Designing a minibinder against a bacterial Fido domain protein

The starting design is a 63-residue minibinder that lays two long helices and a short helical tail against its target, a bacterial Fido domain-containing protein. The structures and outcomes described here all come from computational predictions evaluated at the interface, not from measurements.

Target sequence: MRYLTLTEVLELYRCIIEQSGGAFGIPNLGTLESALAQPRMTFGGEELYPTIIEKASALGFTLIKNHPFLDGNKRIGHAAMEVFLVLNGFEISAPMEEQEKIILQVASSAIARDEFTEWLRCHIAPNSI

Starting design: MRRVFESREERLEAKEELKREAFEVIREYVRRGASPEEIREAAWEAFLEVYRLVAPPSEWEDN

This is the structural model for those sequences.
């Protein structure tokens, strides 16, 4: 399992803000660190998110909802999730238009964590590598 | 190098093209027998480059 580091997420975030705009900022570093820790969370010695799908969903959902950055939380939440999946041998199989729609629904609270996880489960495929 | 797109469709099309190119780079590492670690690092660099060139649309998020 290949997890994204804080340094990698910050590098990705910088690229996103520079490319598409917004203010670069991390007003709550602890919130960011907590979001990056979600995929590894355990309870009673058991992983809370044991599958790659659950880990990717936890990472993306938490970044979007917990809002650790000044700007670009939707953008980095989606990007971090996509890159996490690619590094672990998967890709999101939905068209980009559908991916954008689901991210907006997460941000607006139109869907909950479990619904987002199920959407991802239905739209994931092994890389064509 | 920041790219300016005239429409959402143009941006999405460009991103899809860049992702296909990134996967082709990764596949070349696989074809050459690169180690799993080398493949993962190539995937990281290739996708970081996608996000350097095309990001989600500005109307998608303002903050």
């Amino acid at each position: 399992m290949r997890y994204l580091t804080l340094t990698e997420v910050l590098e990705l975030y910088r690229c996103i803000i520079e490319q598409s705009g917004g203010a670069f900022g991390i007003p709550n570093l602890g919130t960011l660190e907590s979001a990056l820790a979600q995929p590894r969370m355990t309870f009673g010695g058991e992983e809370l998110y044991p599958t790659i799908i659950e880990k990717a969903s936890a990472l993306g959902f938490t970044l979007i909802k917990n809002h650790p950055f000044l700007d670009g939380n939707k953008r980095i939440g989606h990007a971090a999730m996509e890159v996490f999946l690619v590094l672990n041998g998967f890709e999101i199989s939905a068209p980009m238009e559908e991916q954008e729609k689901i991210i907006l629904q997460v941000a607006s609270s139109a869907i909950a964590r479990d619904e987002f996880t199920e959407w991802l489960r239905c739209h994931i495929a092994p890389n064509s590598i | 190098m920041r790219r300016v797109f005239e429409s959402r469709e143009e941006r999405l099309e460009a991103k899809e093209e860049l992702k296909r190119e990134a996967f082709e780079v990764i596949r070349e590492y696989v074809r050459r027998g690169a180690s799993p670690e080398e493949i993962r690092e190539a995937a990281w660099e290739a996708f970081l480059e996608v996000y350097r060139l095309v990001a989600p649309p500005s109307e998608w998020e303002d903050n």

On the binder's first helix, R8, R11 and K19 pair with target glutamates, while F23 and R27 reach the target's C-terminal end. The second helix sets W44, F47, L48 and Y51 against a largely nonpolar helical surface. In the tail, W60 and E61 lie beside the target's K74 and R75. Each variant is compared with the parent sequence, the best design so far, and swaps always refer to the binder.

1. What does F23M/A55L do? It underperforms the parent sequence badly in silico. F23 had rested on the target's V86, E91, N127 and I129, and A55 on its I16 and Q19. The variant has no reliable pose, so losing the ring and crowding a small site are both only possible causes.

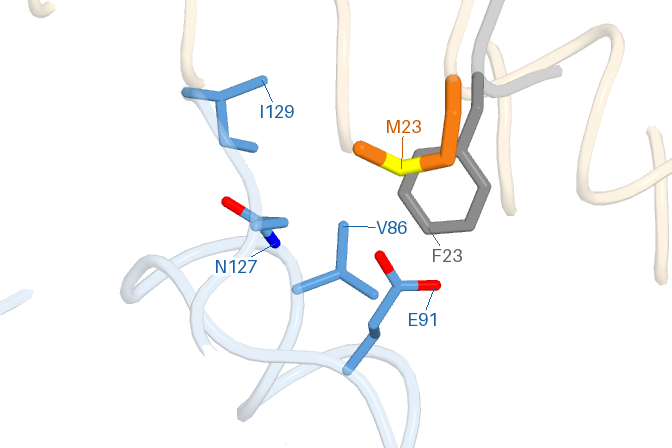
F23M beside the target's V86, E91, N127 and I129, with the old side chain gray, the new one orange and target residues blue. Only one of the repeated predictions is pictured each time, with dashes for its possible hydrogen bonds; a bond that most other predictions lack is treated as absent in the text.

2. How does R27T/R52I fare? It also underperforms by a wide margin, with no dependable placement. R27 had hydrogen-bonded to the target's S128, and R52 lay against its C15. Short, branched replacements may lack the reach of these arginines.

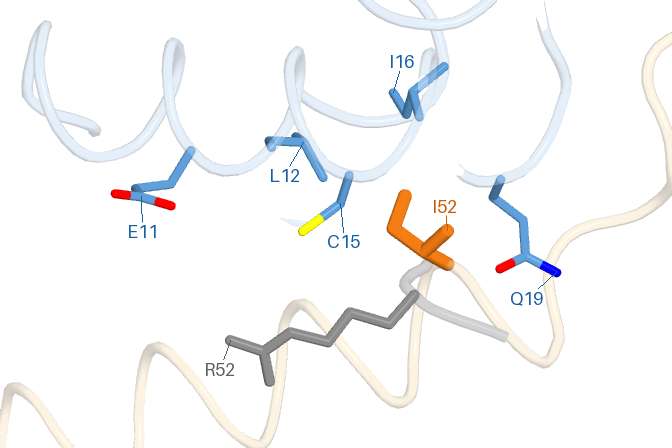
R52I near the target's C15, I16 and Q19.

3. What comes of F47Y/A55F? The variant heavily underperforms in silico, and its position on the target is uncertain. F47 had touched the target's V86. A phenyl ring may be too large for alanine's place beside target I16 and Q19, though the swaps cannot be separated.

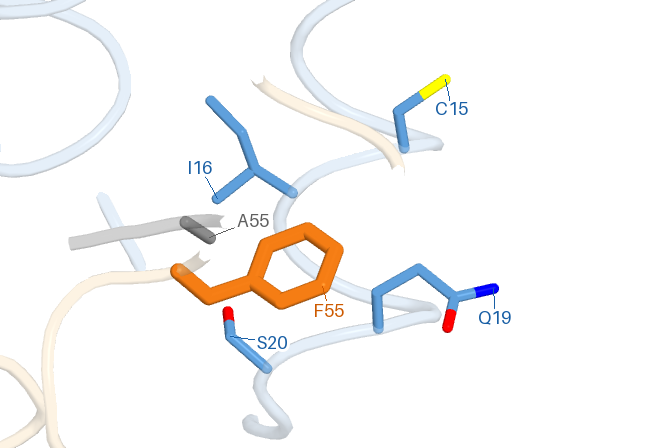
A55F near the target's I16, Q19 and S20.

4. And F23Y/L48F? This variant performs about level with the parent sequence, which stays. Y23 hydrogen-bonds to the target's E91 but leaves its V86, while F48 adds target C15 to leucine's contacts with E11 and L12. The binder's R27 and V30 lose their packing on target I129, so gains and losses may cancel.

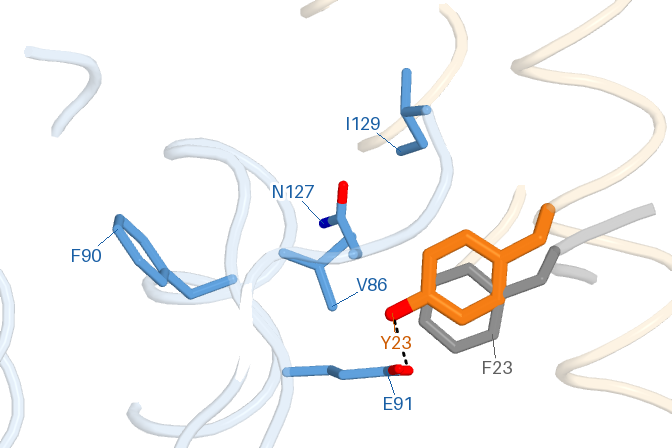
F23Y with the target's V86, E91, N127 and I129.

5. What happens with M1I/F23S? It underperforms in silico and yields no trustworthy pose. M1 had only grazed the target's Q19, whereas F23 covered the patch around target V86 and I129. Shrinking that ring to a polar serine seems the likelier cost.

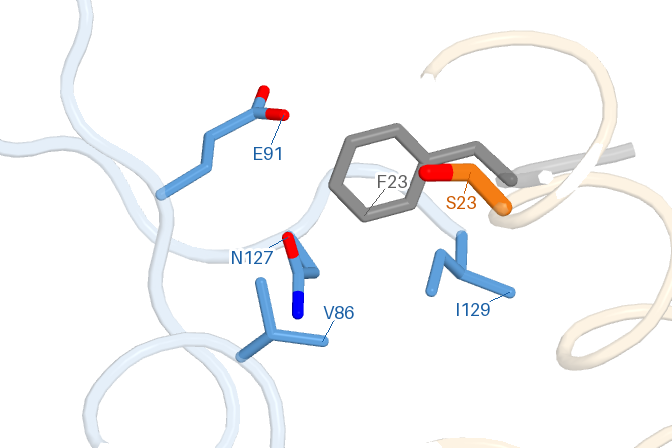
F23S beside the target's V86, E91 and I129.

6. Where does R8K/L48P land? Far behind: it underperforms, and the prediction cannot place it with confidence. Lysine keeps the charge with which R8 paired with the target's E97 and E100. Proline, however, probably distorts the second helix where L48 met target E11 and L12.

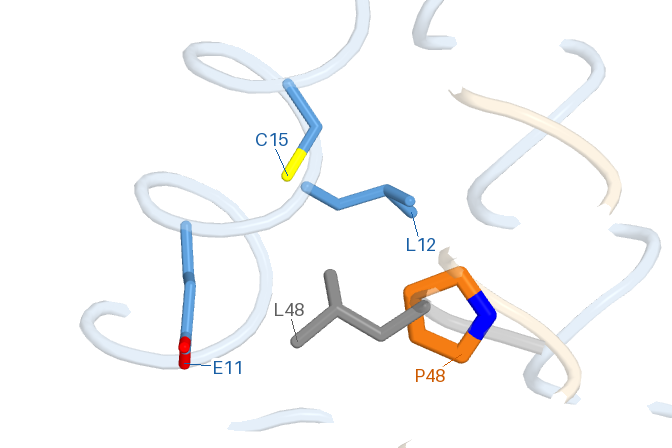
L48P, laid onto the earlier design's pose, by the target's E11, L12 and C15.

7. How about F23Y/Y51Q? The pair underperforms severely in silico, leaving the pose unresolved. Y51 had nestled among the target's L12, I16, A79 and V83 while hydrogen-bonding to its E82. Glutamine cannot supply that aromatic surface, and since variant 4 tolerates F23Y, suspicion falls on Y51Q.

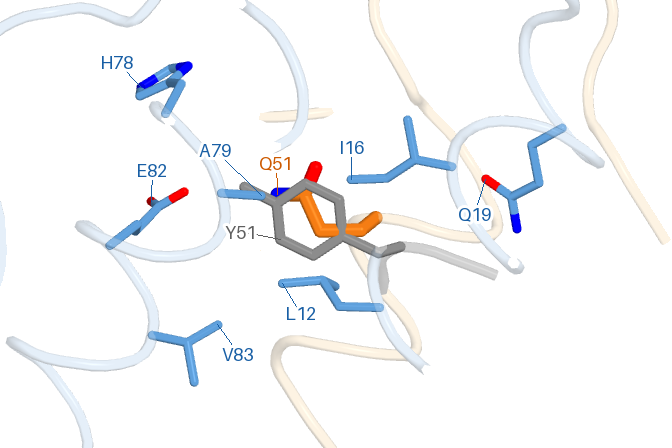
Y51Q among the target's L12, I16, A79, E82 and V83.

8. What is the effect of F47Y/L48I? It underperforms the parent sequence. Y47 keeps its contact with the target's V86, adds V83 and hydrogen-bonds to E82, but I48 touches only target L12, giving up E11. Isoleucine's branching may suit the helix less well, though the contacts alone do not explain the drop.

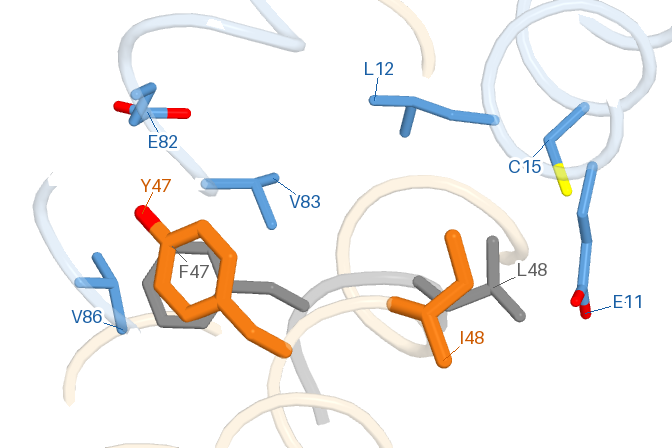
F47Y/L48I with the target's E11, L12, E82, V83 and V86.

9. How does R3H/R52P compare? It underperforms sharply in silico, without a credible pose. R3 had bonded to the target's Q19 through its backbone, which histidine could also do. Proline in the second helix, where R52 met target C15, is the more plausible disruption.

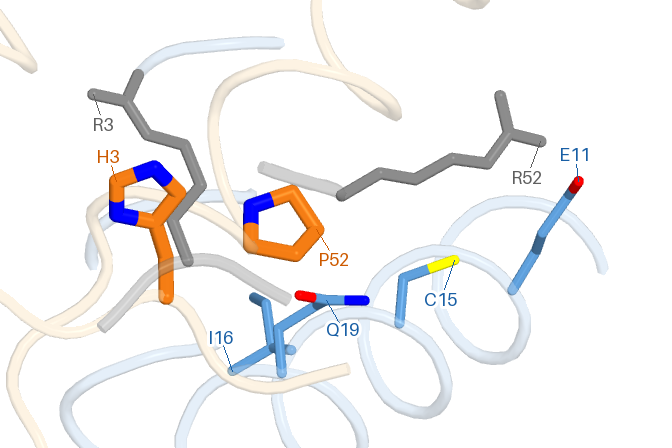
R3H/R52P near the target's C15 and Q19.

10. What follows from F23I/E61H? The variant underperforms. I23 only brushes the target's E91 and I129. E61 had hydrogen-bonded to the target backbone from G72 to R75, whose amide groups likely suit a carboxylate, whereas H61 merely leans on target R75. A new salt bridge from binder D62 to target K74 apparently does not compensate.

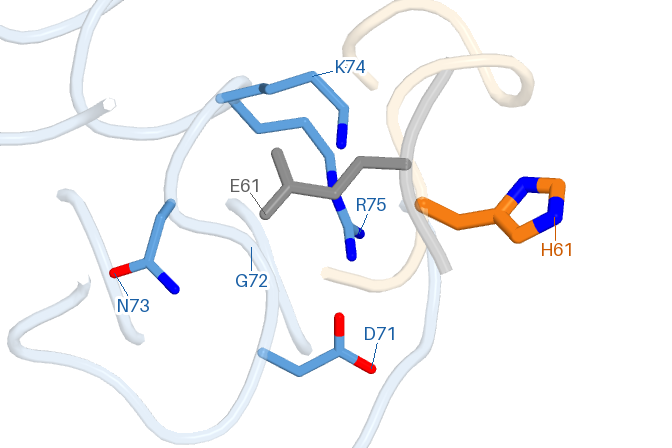
E61H beside the target's G72, N73, K74 and R75.

11. What about L48F/A55P? In silico it underperforms by a long way, and no pose is convincing. Variant 4 accommodates L48F, which points toward the proline. It may constrain the binder's loop where A55 met the target's I16 and Q19.

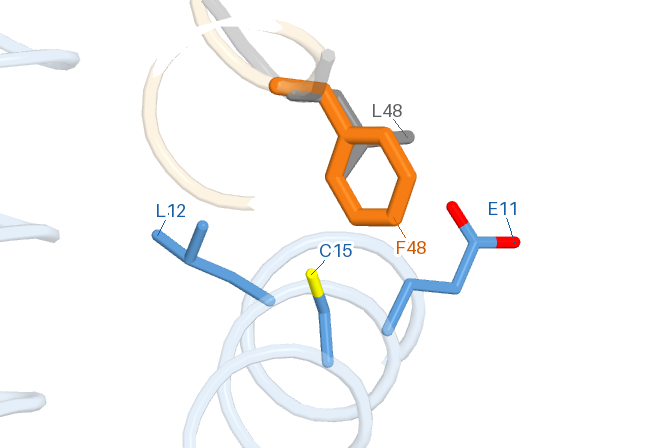
L48F by the target's E11, L12 and C15.

12. What does R8E/W44Y bring? It greatly outperforms the parent sequence in silico and takes its place. Tryptophan had packed on the target's L4, E8 and V83; Y44 still touches target E8 and hydrogen-bonds to its backbone and to target E11. The binder's E16 and K19 also gain contact with target M96. The new glutamate, though, trades salt bridges with target E97 and E100 for a like charge near E100. Tyrosine's bonds offer the readier explanation, but neither swap is tested alone.

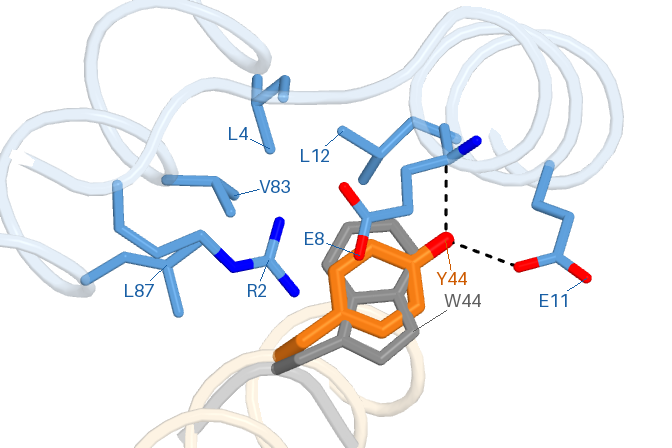
W44Y with the target's L4, E8, E11 and V83.

13. How does R40E/E61F do? It underperforms the new parent sequence. E40 replaces a like-charge encounter with the target's R2 by a salt bridge. F61, however, rests on target S20 and R75, giving up the salt bridges that E61 now makes with target K74 and R75. That loss may outweigh the gain.

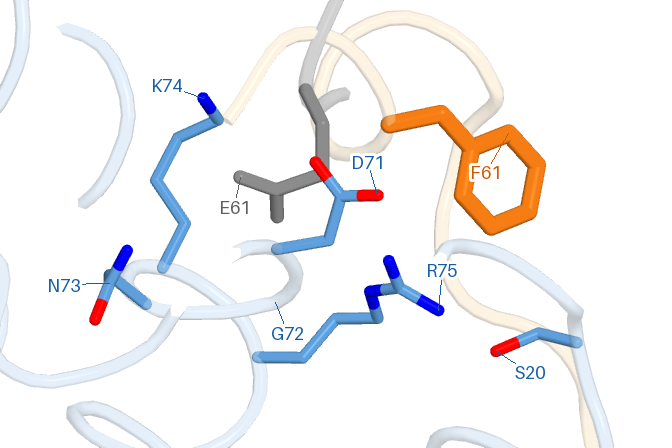
E61F near the target's S20, K74 and R75.

14. And R40E/L53E? This pair outperforms in silico and becomes the parent sequence. E40 again pairs with the target's R2, while E53 keeps leucine's backbone hydrogen bond to target Q19. The retained E61 gains a backbone bond to target K74. Turning repulsion into attraction is a plausible cause, although L53E may contribute.

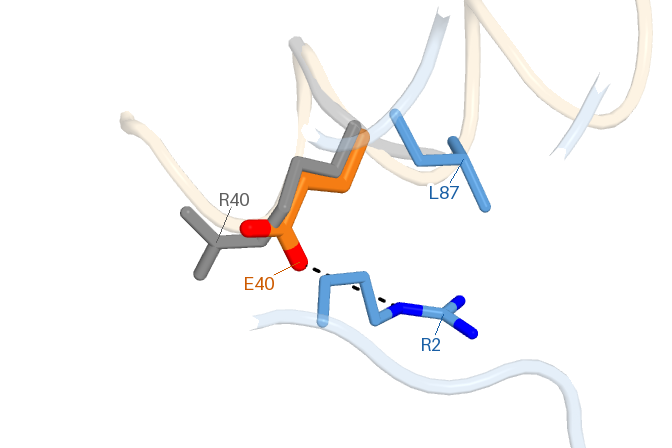
R40E beside the target's R2 and L87.

15. What results from E6K/E61F? The variant underperforms. Position 6 has no lasting target contact with either residue. F61 loses the salt bridge to target R75 and settles on target K74, E100 and L104, while the binder's W60 loses contact with target K74, E100 and I103. The two rings may compete for one surface.

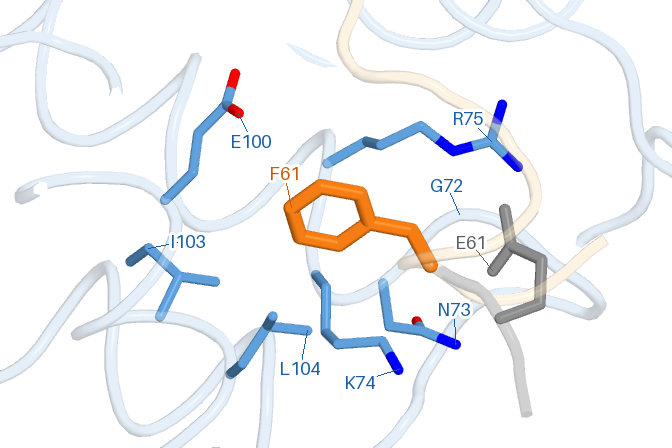
E61F with the target's K74, R75, E100 and L104.

16. Where does E61F/N63D stand? It underperforms drastically in silico. D63 touches the target's K74 more fully than asparagine did, but F61 lies on target S20 and R75 without glutamate's salt bridge. The binder's R3 and P56 lose backbone bonds to target Q19 and S20, and its K15 no longer pairs with target E82, suggesting a wider shift.

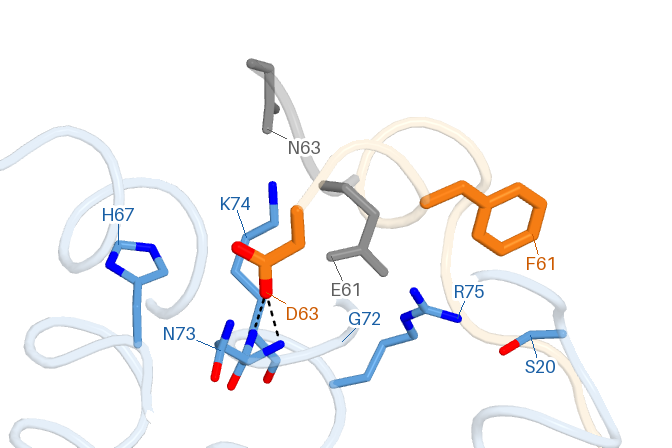
E61F/N63D near the target's S20, K74 and R75, with the old binder laid onto the new pose.

17. What does R2L/R52W change? It underperforms the parent sequence by a large margin. L2 still touches the target's Q19 but cannot make arginine's hydrogen bond to that residue's backbone. W52 spreads from target C15 onto Q19, and the binder's R3 and Y44 lose their bonds to target Q19 and E11. The added nonpolar bulk seems a poor exchange.

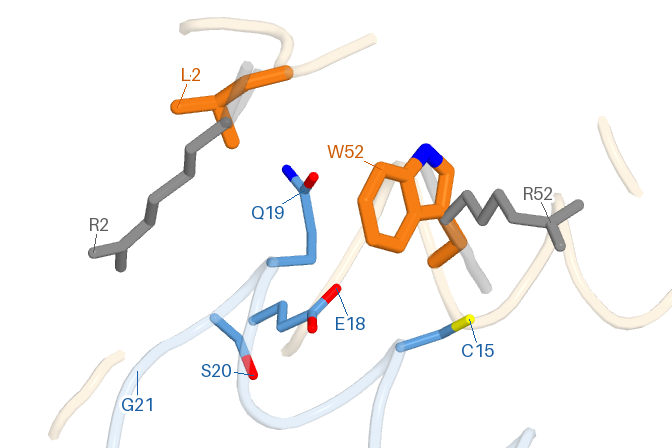
R2L/R52W around the target's C15, Q19 and S20.

18. How does I39V/E61F turn out? It underperforms in silico. Neither residue at position 39 keeps steady contact with the target. F61 again trades the salt bridge for packing on target S20 and R75, and the binder's P56 and S58 lose backbone bonds to target S20. Losing the glutamate is the likely cost.

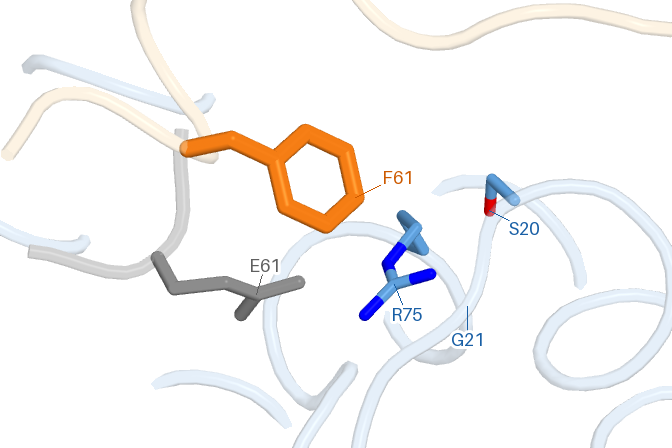
E61F near the target's S20, G21 and R75, with the old binder laid onto the new pose.

The best design overall is variant 14, carrying R8E/R40E/W44Y/L53E. It far outperforms the start in silico, and its interface is predicted with confidence.

Final design: MRRVFESEEERLEAKEELKREAFEVIREYVRRGASPEEIEEAAYEAFLEVYREVAPPSEWEDN

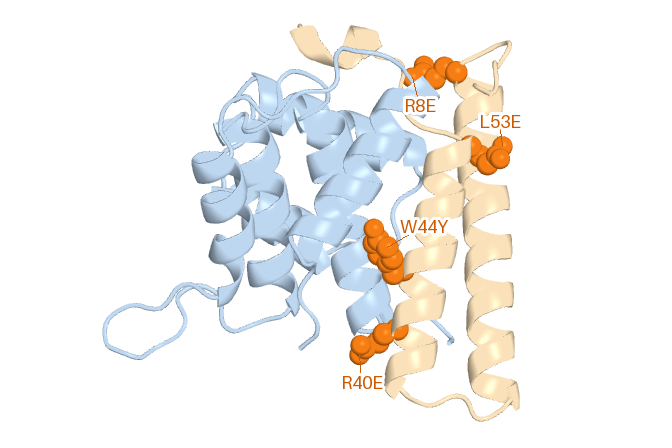
The whole final complex, with the target pale blue, the binder pale orange and side chains that differ from the start as orange spheres.

What does this target want from a binder? The predictions favor a nonpolar center bordered by well-matched polar groups, though paired swaps leave individual credit uncertain. The binder's F47, L48 and Y51 cover the target's L12, I16, A79 and V86, with Y51 also bonding to target E82. An aromatic ring at position 23 and the long R27 hold the target's C-terminal end, and W60 lies against target I103 and L104.

Around that center, the predictions favor tyrosine at 44 to bond with the target's E8 and E11, glutamate at 40 facing its R2, and glutamate at 61 beside its K74 and R75. The binder's R11, K15 and K19 supply positive charge for target E100 and E82, while its R2, R3 and backbone from positions 53 to 58 engage target Q19 and S20. The predictions argue against prolines in the second helix, replacing A55 with larger or rigid residues, removing the rings at 23 or 51, substituting R52, and trading the charge at 61 for an aromatic ring.